# Nanobody design against UPF0342 protein GM661_14025

The target is GM661_14025, a UPF0342 family protein from Halanaerobiaceae; the sequence used may be one domain of it. The site spans two mostly helical stretches and their adjoining loops. All structures and binding outcomes here came from computation, and none was measured.

Target sequence: MAVYDLSHRLAKMLKKSDEYKAYLEARKQVMTDEKTKEMLLDFKKEQYKLQAKQFSGQEIDEDDKKRLTNLQEIVNLNNVIKKYMEAEYRVTILLNDVQEILFGDLEIGLPQDEEKHPTD

Starting nanobody: QVQLQESGGGLVQAGGSLRLSCAASGTIFSILFGGWYRQAPGKEREFVATIISPDRIDYADSVKGRFTISRDNAKNTVYLQMNSLKPEDTAVYYCAVVLRLGLGRIYWGQGTQVTVSS

Folding the sequences together gives this model.
Amino acid sequence: MAVYDLSHRLAKMLKKSDEYKAYLEARKQVMTDEKTKEMLLDFKKEQYKLQAKQFSGQEIDEDDKKRLTNLQEIVNLNNVIKKYMEAEYRVTILLNDVQEILFGDLEIGLPQDEEKHPTD
Amino acid sequence: QVQLQESGGGLVQAGGSLRLSCAASGTIFSILFGGWYRQAPGKEREFVATIISPDRIDYADSVKGRFTISRDNAKNTVYLQMNSLKPEDTAVYYCAVVLRLGLGRIYWGQGTQVTVSS
Repeated sequence: MAVYDLSHRLAKMLKKSDEYKAYLEARKQVMTDEKTKEMLLDFKKEQYKLQAKQFSGQEIDEDDKKRLTNLQEIVNLNNVIKKYMEAEYRVTILLNDVQEILFGDLEIGLPQDEEKHPTD
Repeated sequence: QVQLQESGGGLVQAGGSLRLSCAASGTIFSILFGGWYRQAPGKEREFVATIISPDRIDYADSVKGRFTISRDNAKNTVYLQMNSLKPEDTAVYYCAVVLRLGLGRIYWGQGTQVTVSS
């Protein structure tokens, strides 16, 4: 009961945070112009492709380097996209900080060390 | 702290099957990318399989048709079903994950030994 009440209050305070409000405002500005929206979606798609390629152990080639350069130029040339990416980063940091506060010291799961008998 | 718990390795005869599991604990964030790598003695770590999304799954050529990667979001767990195992599949298998909202970090397991006897 107390845990659920505090959790609901946390959710409310997250929605009222400066980070979340700035994120929603930056998203709204992106959405007011279809060209800007399309540029952001293309940026996110390319970013996702590069992250997936790196995760899959594939080498970053010269075409990938050109894509990274083009992505950086998009951010540098479009202040609305730049503000969106900054706001997204800040709200993501907030959420990771909250996770660390909530769960950083909790012991979840069984240890893998073979010296112990976890069912004891 | 985020921990990956690998299980399901062991000794199996050629032609047999094993199912590896990799559970992410210590986080409320779901798995965004899941994957398996392997390293045989004297060789570099090599890609085996990744699951990027439900419709984006990639396999190394050497395991296509024999291995299946999957995940269970409710258990925050990635699986590798290994069928028709060959002695060439003998290696330490490592789980890798990226978590949603995890700032792009790749978390690695400690590895589980798979040994396929002829």

Numbering is sequential along each chain, without an antibody scheme. At the start, binder residues from all three CDRs and the framework surrounded target F55 and S56, while CDR1 and CDR3 met the stretch from target T92 to F103. Each design added mutations to the running best and was compared with it.

## CDR1 and the surface around target F55

Design 1 made G26->Y and L32->K at two CDR1 positions with no consistent target contact. Predicted binding was much stronger, and this became the running best. The pose shifted: binder Y26 lay against target F103 and I108 and hydrogen-bonded to the I108 backbone, while binder K32 rested on target Y48 and hydrogen-bonded to Q51. Both side chains pair a nonpolar body with a polar tip, which probably suited these surfaces, though their contributions could not be separated.

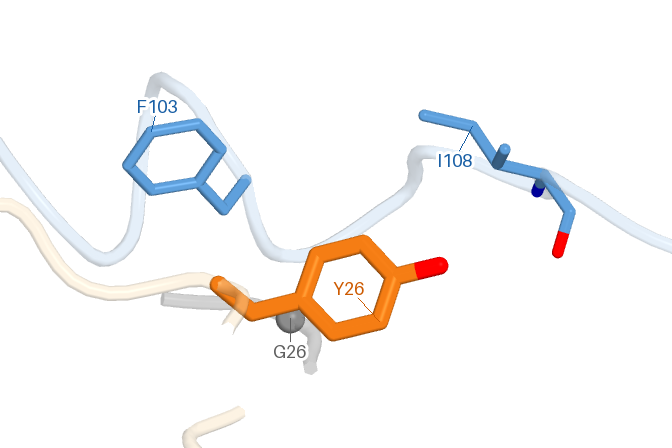
Binder G26->Y beside target F103 and I108, with the old side chain gray, the new one orange and target residues blue. Only one of the repeated predictions is pictured each time, with dashes for its possible hydrogen bonds; a bond that most other predictions lack is treated as absent in the text.

Design 2 combined S53->M, A96->W and I106->Y. Binder S53 had grazed target Y48, while A96 and I106 both sat against target F55. The variant was predicted to bind far more weakly and was dropped. No reliable pose emerged; two larger rings may have overcrowded the space around target F55.

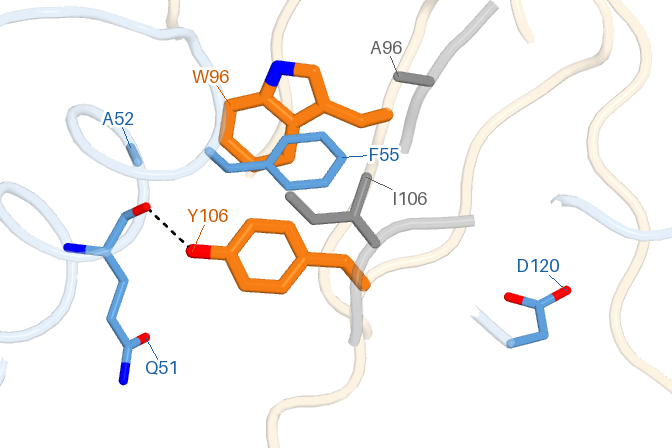
Binder I106->Y and A96->W with target Q51, A52, F55 and D120.

Design 3 introduced F29->H, F33->Y and A96->I. Binder F29 had lain on target L95, N96 and Q99, F33 on Y48, Q51, A52 and F55, and A96 on F55. These mutations were expected to reduce affinity sharply and were not kept. Binder H29 retained target L95 and hydrogen-bonded to N96, but Y33 held only A52 and I96 scarcely reached F55. Binder K32 and I52 also lost hydrogen bonds. Despite new CDR3 contacts, the loosened packing around target Y48 and F55 was a likely cost.

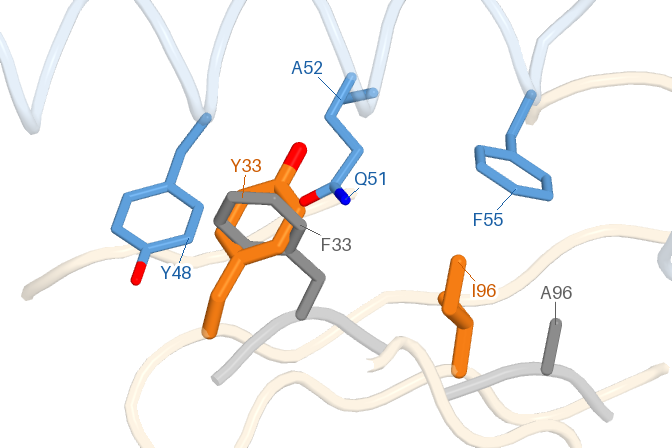
Binder F33->Y and A96->I with target Y48, Q51, A52 and F55.

Design 4 paired Y26->G with F33->Y, changing the binder's ring on target F103 and I108 and its ring among Y48, Q51, A52 and F55. Predicted binding was much weaker, so the running best stood. The pose was uncertain. Glycine removes a contact surface, and tyrosine's hydroxyl may fit poorly in a snug site; either could have mattered.

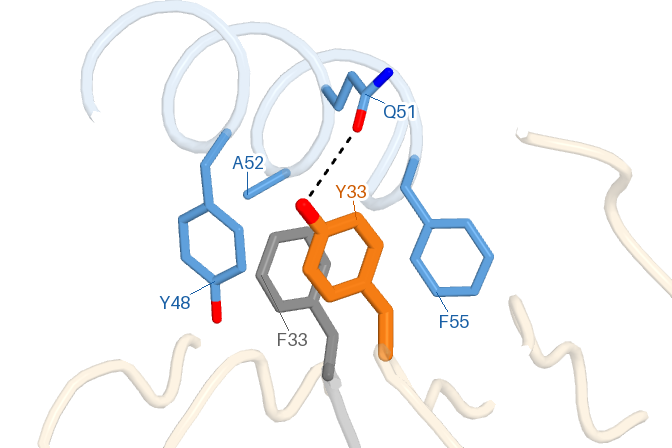
Binder F33->Y with target Y48, Q51, A52 and F55.

## The helix from target E88 to F103 and neighboring contacts

Design 5 made L101->T and L103->S in CDR3. The backbone of binder L101 had hydrogen-bonded to target N96, and L103 had covered T92, I93 and N96. This design was predicted to bind more weakly and was set aside. Binder T101 only brushed target T92 and N96, and S103 had no persistent contact. The shorter polar residues probably left the helix less well covered, although binder I28 gained target L95.

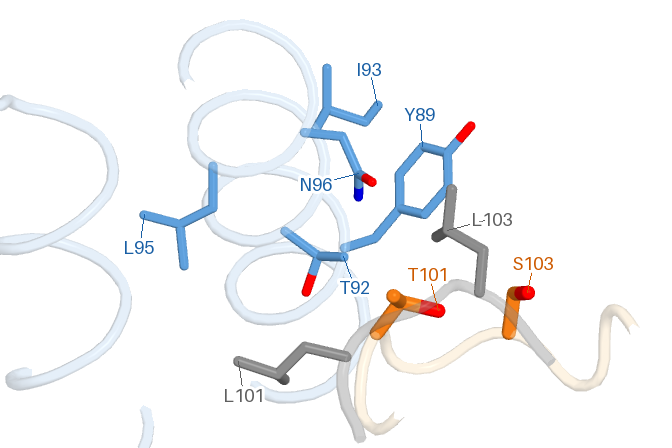
Binder L101->T and L103->S with target Y89, T92, I93, L95 and N96.

Design 6 tried Y26->W, at the binder's contact with target F103 and I108, and L103->D, at its contact with T92, I93 and N96. The pair was expected to reduce affinity and was not adopted. Binder W26 added target L106 but lost the hydrogen bond to the I108 backbone, and D103 only skimmed N96. The missing bond and a charge replacing nonpolar packing were both plausible causes.

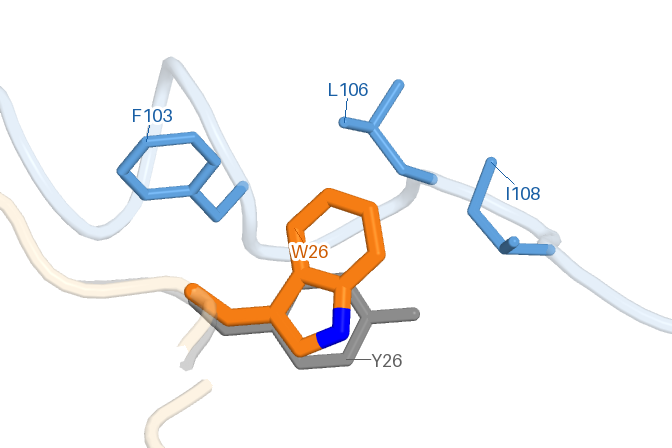
Binder Y26->W with target F103, L106 and I108.

Design 7 combined T27->H, F33->L and L101->H. Binder T27 had hydrogen-bonded to target Q99, F33 had spanned Y48, Q51, A52 and F55, and the L101 backbone had bonded to N96. Predicted binding was far weaker, leaving the running best unchanged. Binder H27 kept the bond to target Q99, but L33 no longer reached Y48, and H101 bonded to E88 instead of N96. Binder Y26 lost target F103 and its backbone bond to I108. New contacts elsewhere apparently did not offset this loosening of CDR1.

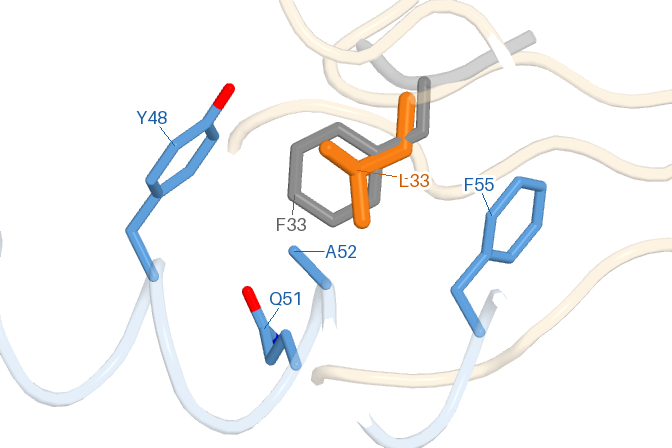
Binder F33->L with target Y48, Q51, A52 and F55.

Design 8 made Y26->I, F33->M and G35->Y. Binder Y26 had engaged target F103 and I108, F33 the patch from Y48 to F55, and G35 had just grazed F55. The variant was predicted to bind much more weakly and was discarded. Its pose could not be established, so the loss of two rings and crowding at position 35 remained only possible explanations.

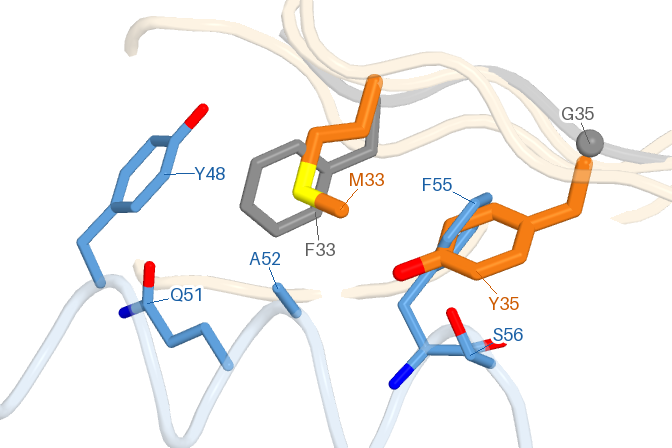
Binder F33->M and G35->Y, laid onto the earlier design's pose, with target Y48, Q51, A52, F55 and S56.

Design 9 introduced T27->Q and V97->N. Binder T27 had hydrogen-bonded to target Q99, and V97 had made only marginal contact with F55. A large reduction in affinity was expected, and neither mutation was kept. No dependable pose was found. Binder V97 probably points into the nanobody's core, where asparagine could disturb the base of CDR3.

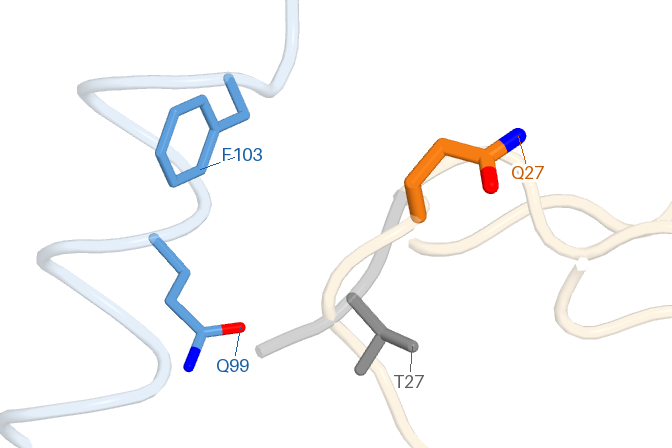
Binder T27->Q with target Q99 and F103.

## Target Q51, F55 and S56

Design 10 paired D58->N with V98->I. Binder D58 had lightly touched target S56, and V98 had rested on F55. It was predicted to bind more tightly and became the running best. Binder N58 packed against target S56 and hydrogen-bonded to it, I98 reached Q51 as well as F55, and L103 gained Y89. A neutral amide and one extra carbon probably refined the existing fit, though neither was tested alone.

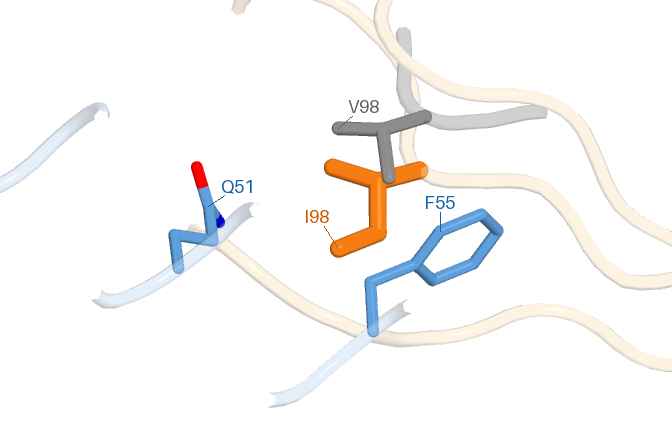
Binder V98->I with target Q51 and F55.

## CDR1 and CDR3 from target L95 to I108

Design 11 made F29->L, where the binder's ring lay on target L95, N96 and Q99, and L101->T, where its backbone bonded to N96. Predicted binding was much weaker, and the design was dropped. Binder T101 preserved that bond, but L29 touched only target Q99. Leucine seemed too small to replace the ring across the helix.

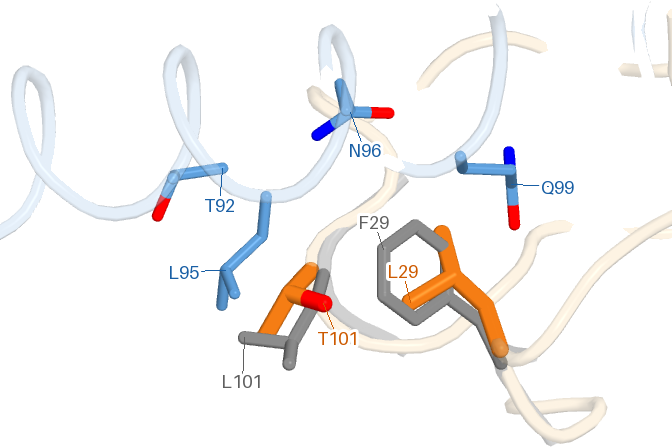
Binder F29->L and L101->T with target T92, L95, N96 and Q99.

Design 12 tried F29->N and G34->A, replacing the binder's ring on target L95, N96 and Q99 and a glycine at the edge of F55. The mutations were expected to reduce affinity greatly and were not retained. The pose was unresolved. Asparagine offers little nonpolar surface, and even a methyl at position 34 might have strained the loop.

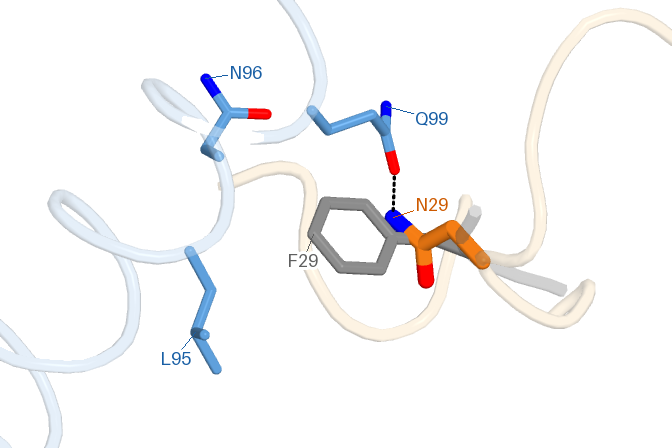
Binder F29->N with target L95, N96 and Q99.

Design 13 combined Y26->G with R56->L. Binder Y26 had engaged target F103 and I108, whereas R56 had only brushed A52. This variant was predicted to bind more weakly, so the running best stayed. Binder G26 scarcely met target F103, and L56 had no lasting contact. In CDR3, binder L101 gained target T92 while L103 lost Y89. Removing tyrosine's packing and hydrogen bond was the likelier cause.

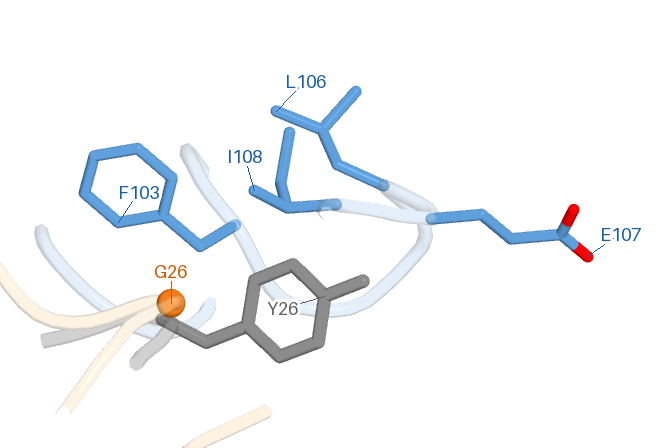
Binder Y26->G with target F103, L106, E107 and I108.

Design 14 made Y26->W, again at the contact with target F103 and I108, and G104->I, at a binder glycine that grazed target Q51. Predicted binding was far weaker, and both were set aside. Binder W26 again gained target L106 without the backbone hydrogen bond, and I104 added no real contact. Binder L103 lost target Y89 and T92, and N58 lost its bond to S56, suggesting that a branched residue may have distorted CDR3 and its seating.

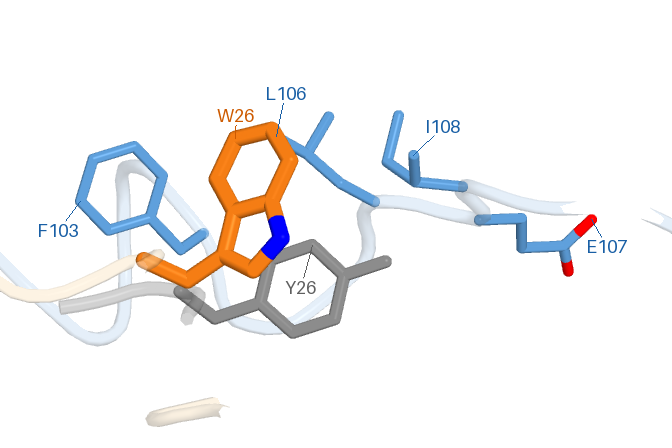
Binder Y26->W with target F103, L106, E107 and I108.

Design 15 paired F29->L with G102->L. Binder F29 had covered target L95, N96 and Q99, and G102 had sat just within reach of N96. The design was predicted to bind much more weakly and was not kept. With no trustworthy pose, the cause was unclear, though the smaller residue at 29 and lost glycine flexibility were both candidates.

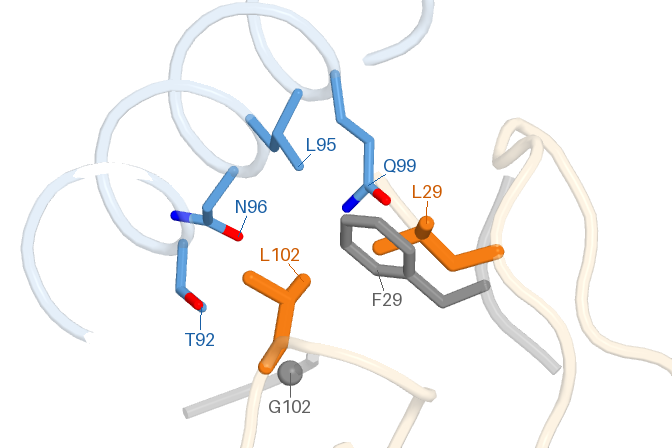
Binder F29->L and G102->L with target T92, L95, N96 and Q99.

Design 16 introduced I28->N, G34->W and G104->N. Binder I28 had packed against target Q99 and F103, its backbone bonded to Q99; the glycines had grazed F55 and Q51, respectively. Affinity was expected to fall sharply, and the running best remained. No convincing pose resulted. Lost nonpolar packing, crowding by tryptophan or altered loop shape could each have contributed.

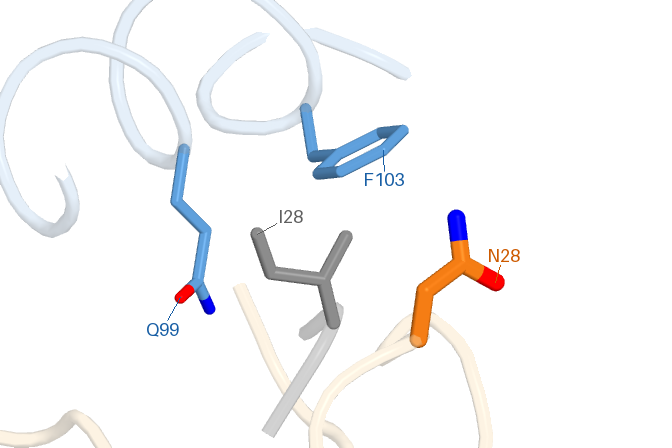
Binder I28->N with target Q99 and F103.

Design 17 made R100->D, L101->W and I106->T in CDR3. Binder R100 had no regular target contact, the L101 backbone bonded to target N96, and I106 rested on F55. The set was expected to enhance affinity and became the running best. Binder W101 kept the backbone bond while spreading over target V91, T92 and L95. Binder T106 still met target F55, D100 made no steady contact, and the Q1 backbone gained a bond to target E100. The indole's broad packing was the most visible explanation, but it was not isolated.

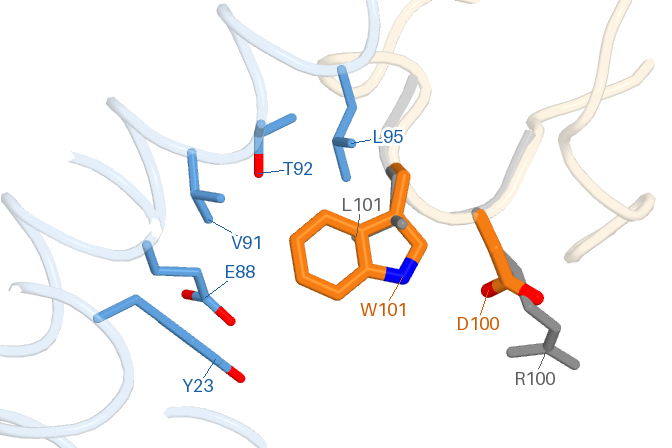
Binder L101->W and R100->D with target Y23, E88, V91, T92 and L95.

## The resulting interface

Design 17 was the best overall, carrying G26->Y, L32->K, D58->N, V98->I, R100->D, L101->W and I106->T. It was predicted to bind much more tightly than the starting nanobody, with moderate confidence in the modelled interface.

Final nanobody: QVQLQESGGGLVQAGGSLRLSCAASYTIFSIKFGGWYRQAPGKEREFVATIISPDRINYADSVKGRFTISRDNAKNTVYLQMNSLKPEDTAVYYCAVILDWGLGRTYWGQGTQVTVSS

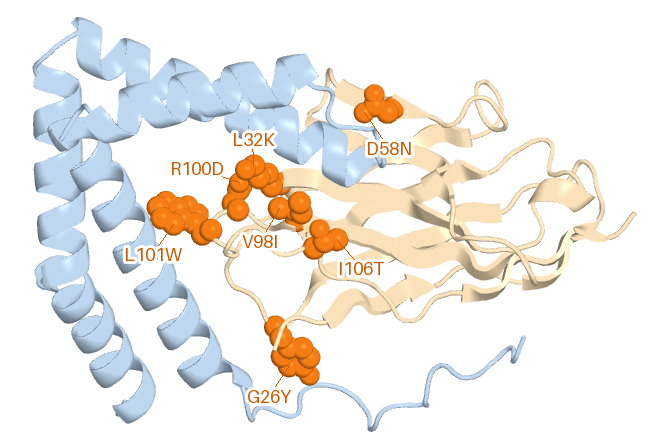
The whole final complex, with the target pale blue, the binder pale orange and side chains that differ from the start as orange spheres.

## What this target wants from a binder

Mutations always came in groups, so preferences at single positions are inferences. Around target F55, the predictions favored close, mostly nonpolar packing from binder F33, A96 and I98, with threonine tolerated at 106. Hydrogen bonds bordered this patch: binder K32 to target Q51, T50 and N58 to S56, and Y37 to the backbone of F55 and G57.

Along the helix from target V91 to F103, they favored broad nonpolar side chains at binder I28, F29, W101 and L103, alongside hydrogen bonds to target N96 and Q99. At binder position 26 they favored tyrosine, which both packed on target F103 and bonded to the I108 backbone.

The predictions argued against replacing binder F29 or F33, putting small polar or charged residues at 28 or 103, and adding bulk at 96. Every design that replaced a binder glycine at 34, 35, 102 or 104 also had much weaker predicted binding. Extra bulk appeared useful where it reached open target surface while preserving the existing hydrogen bonds.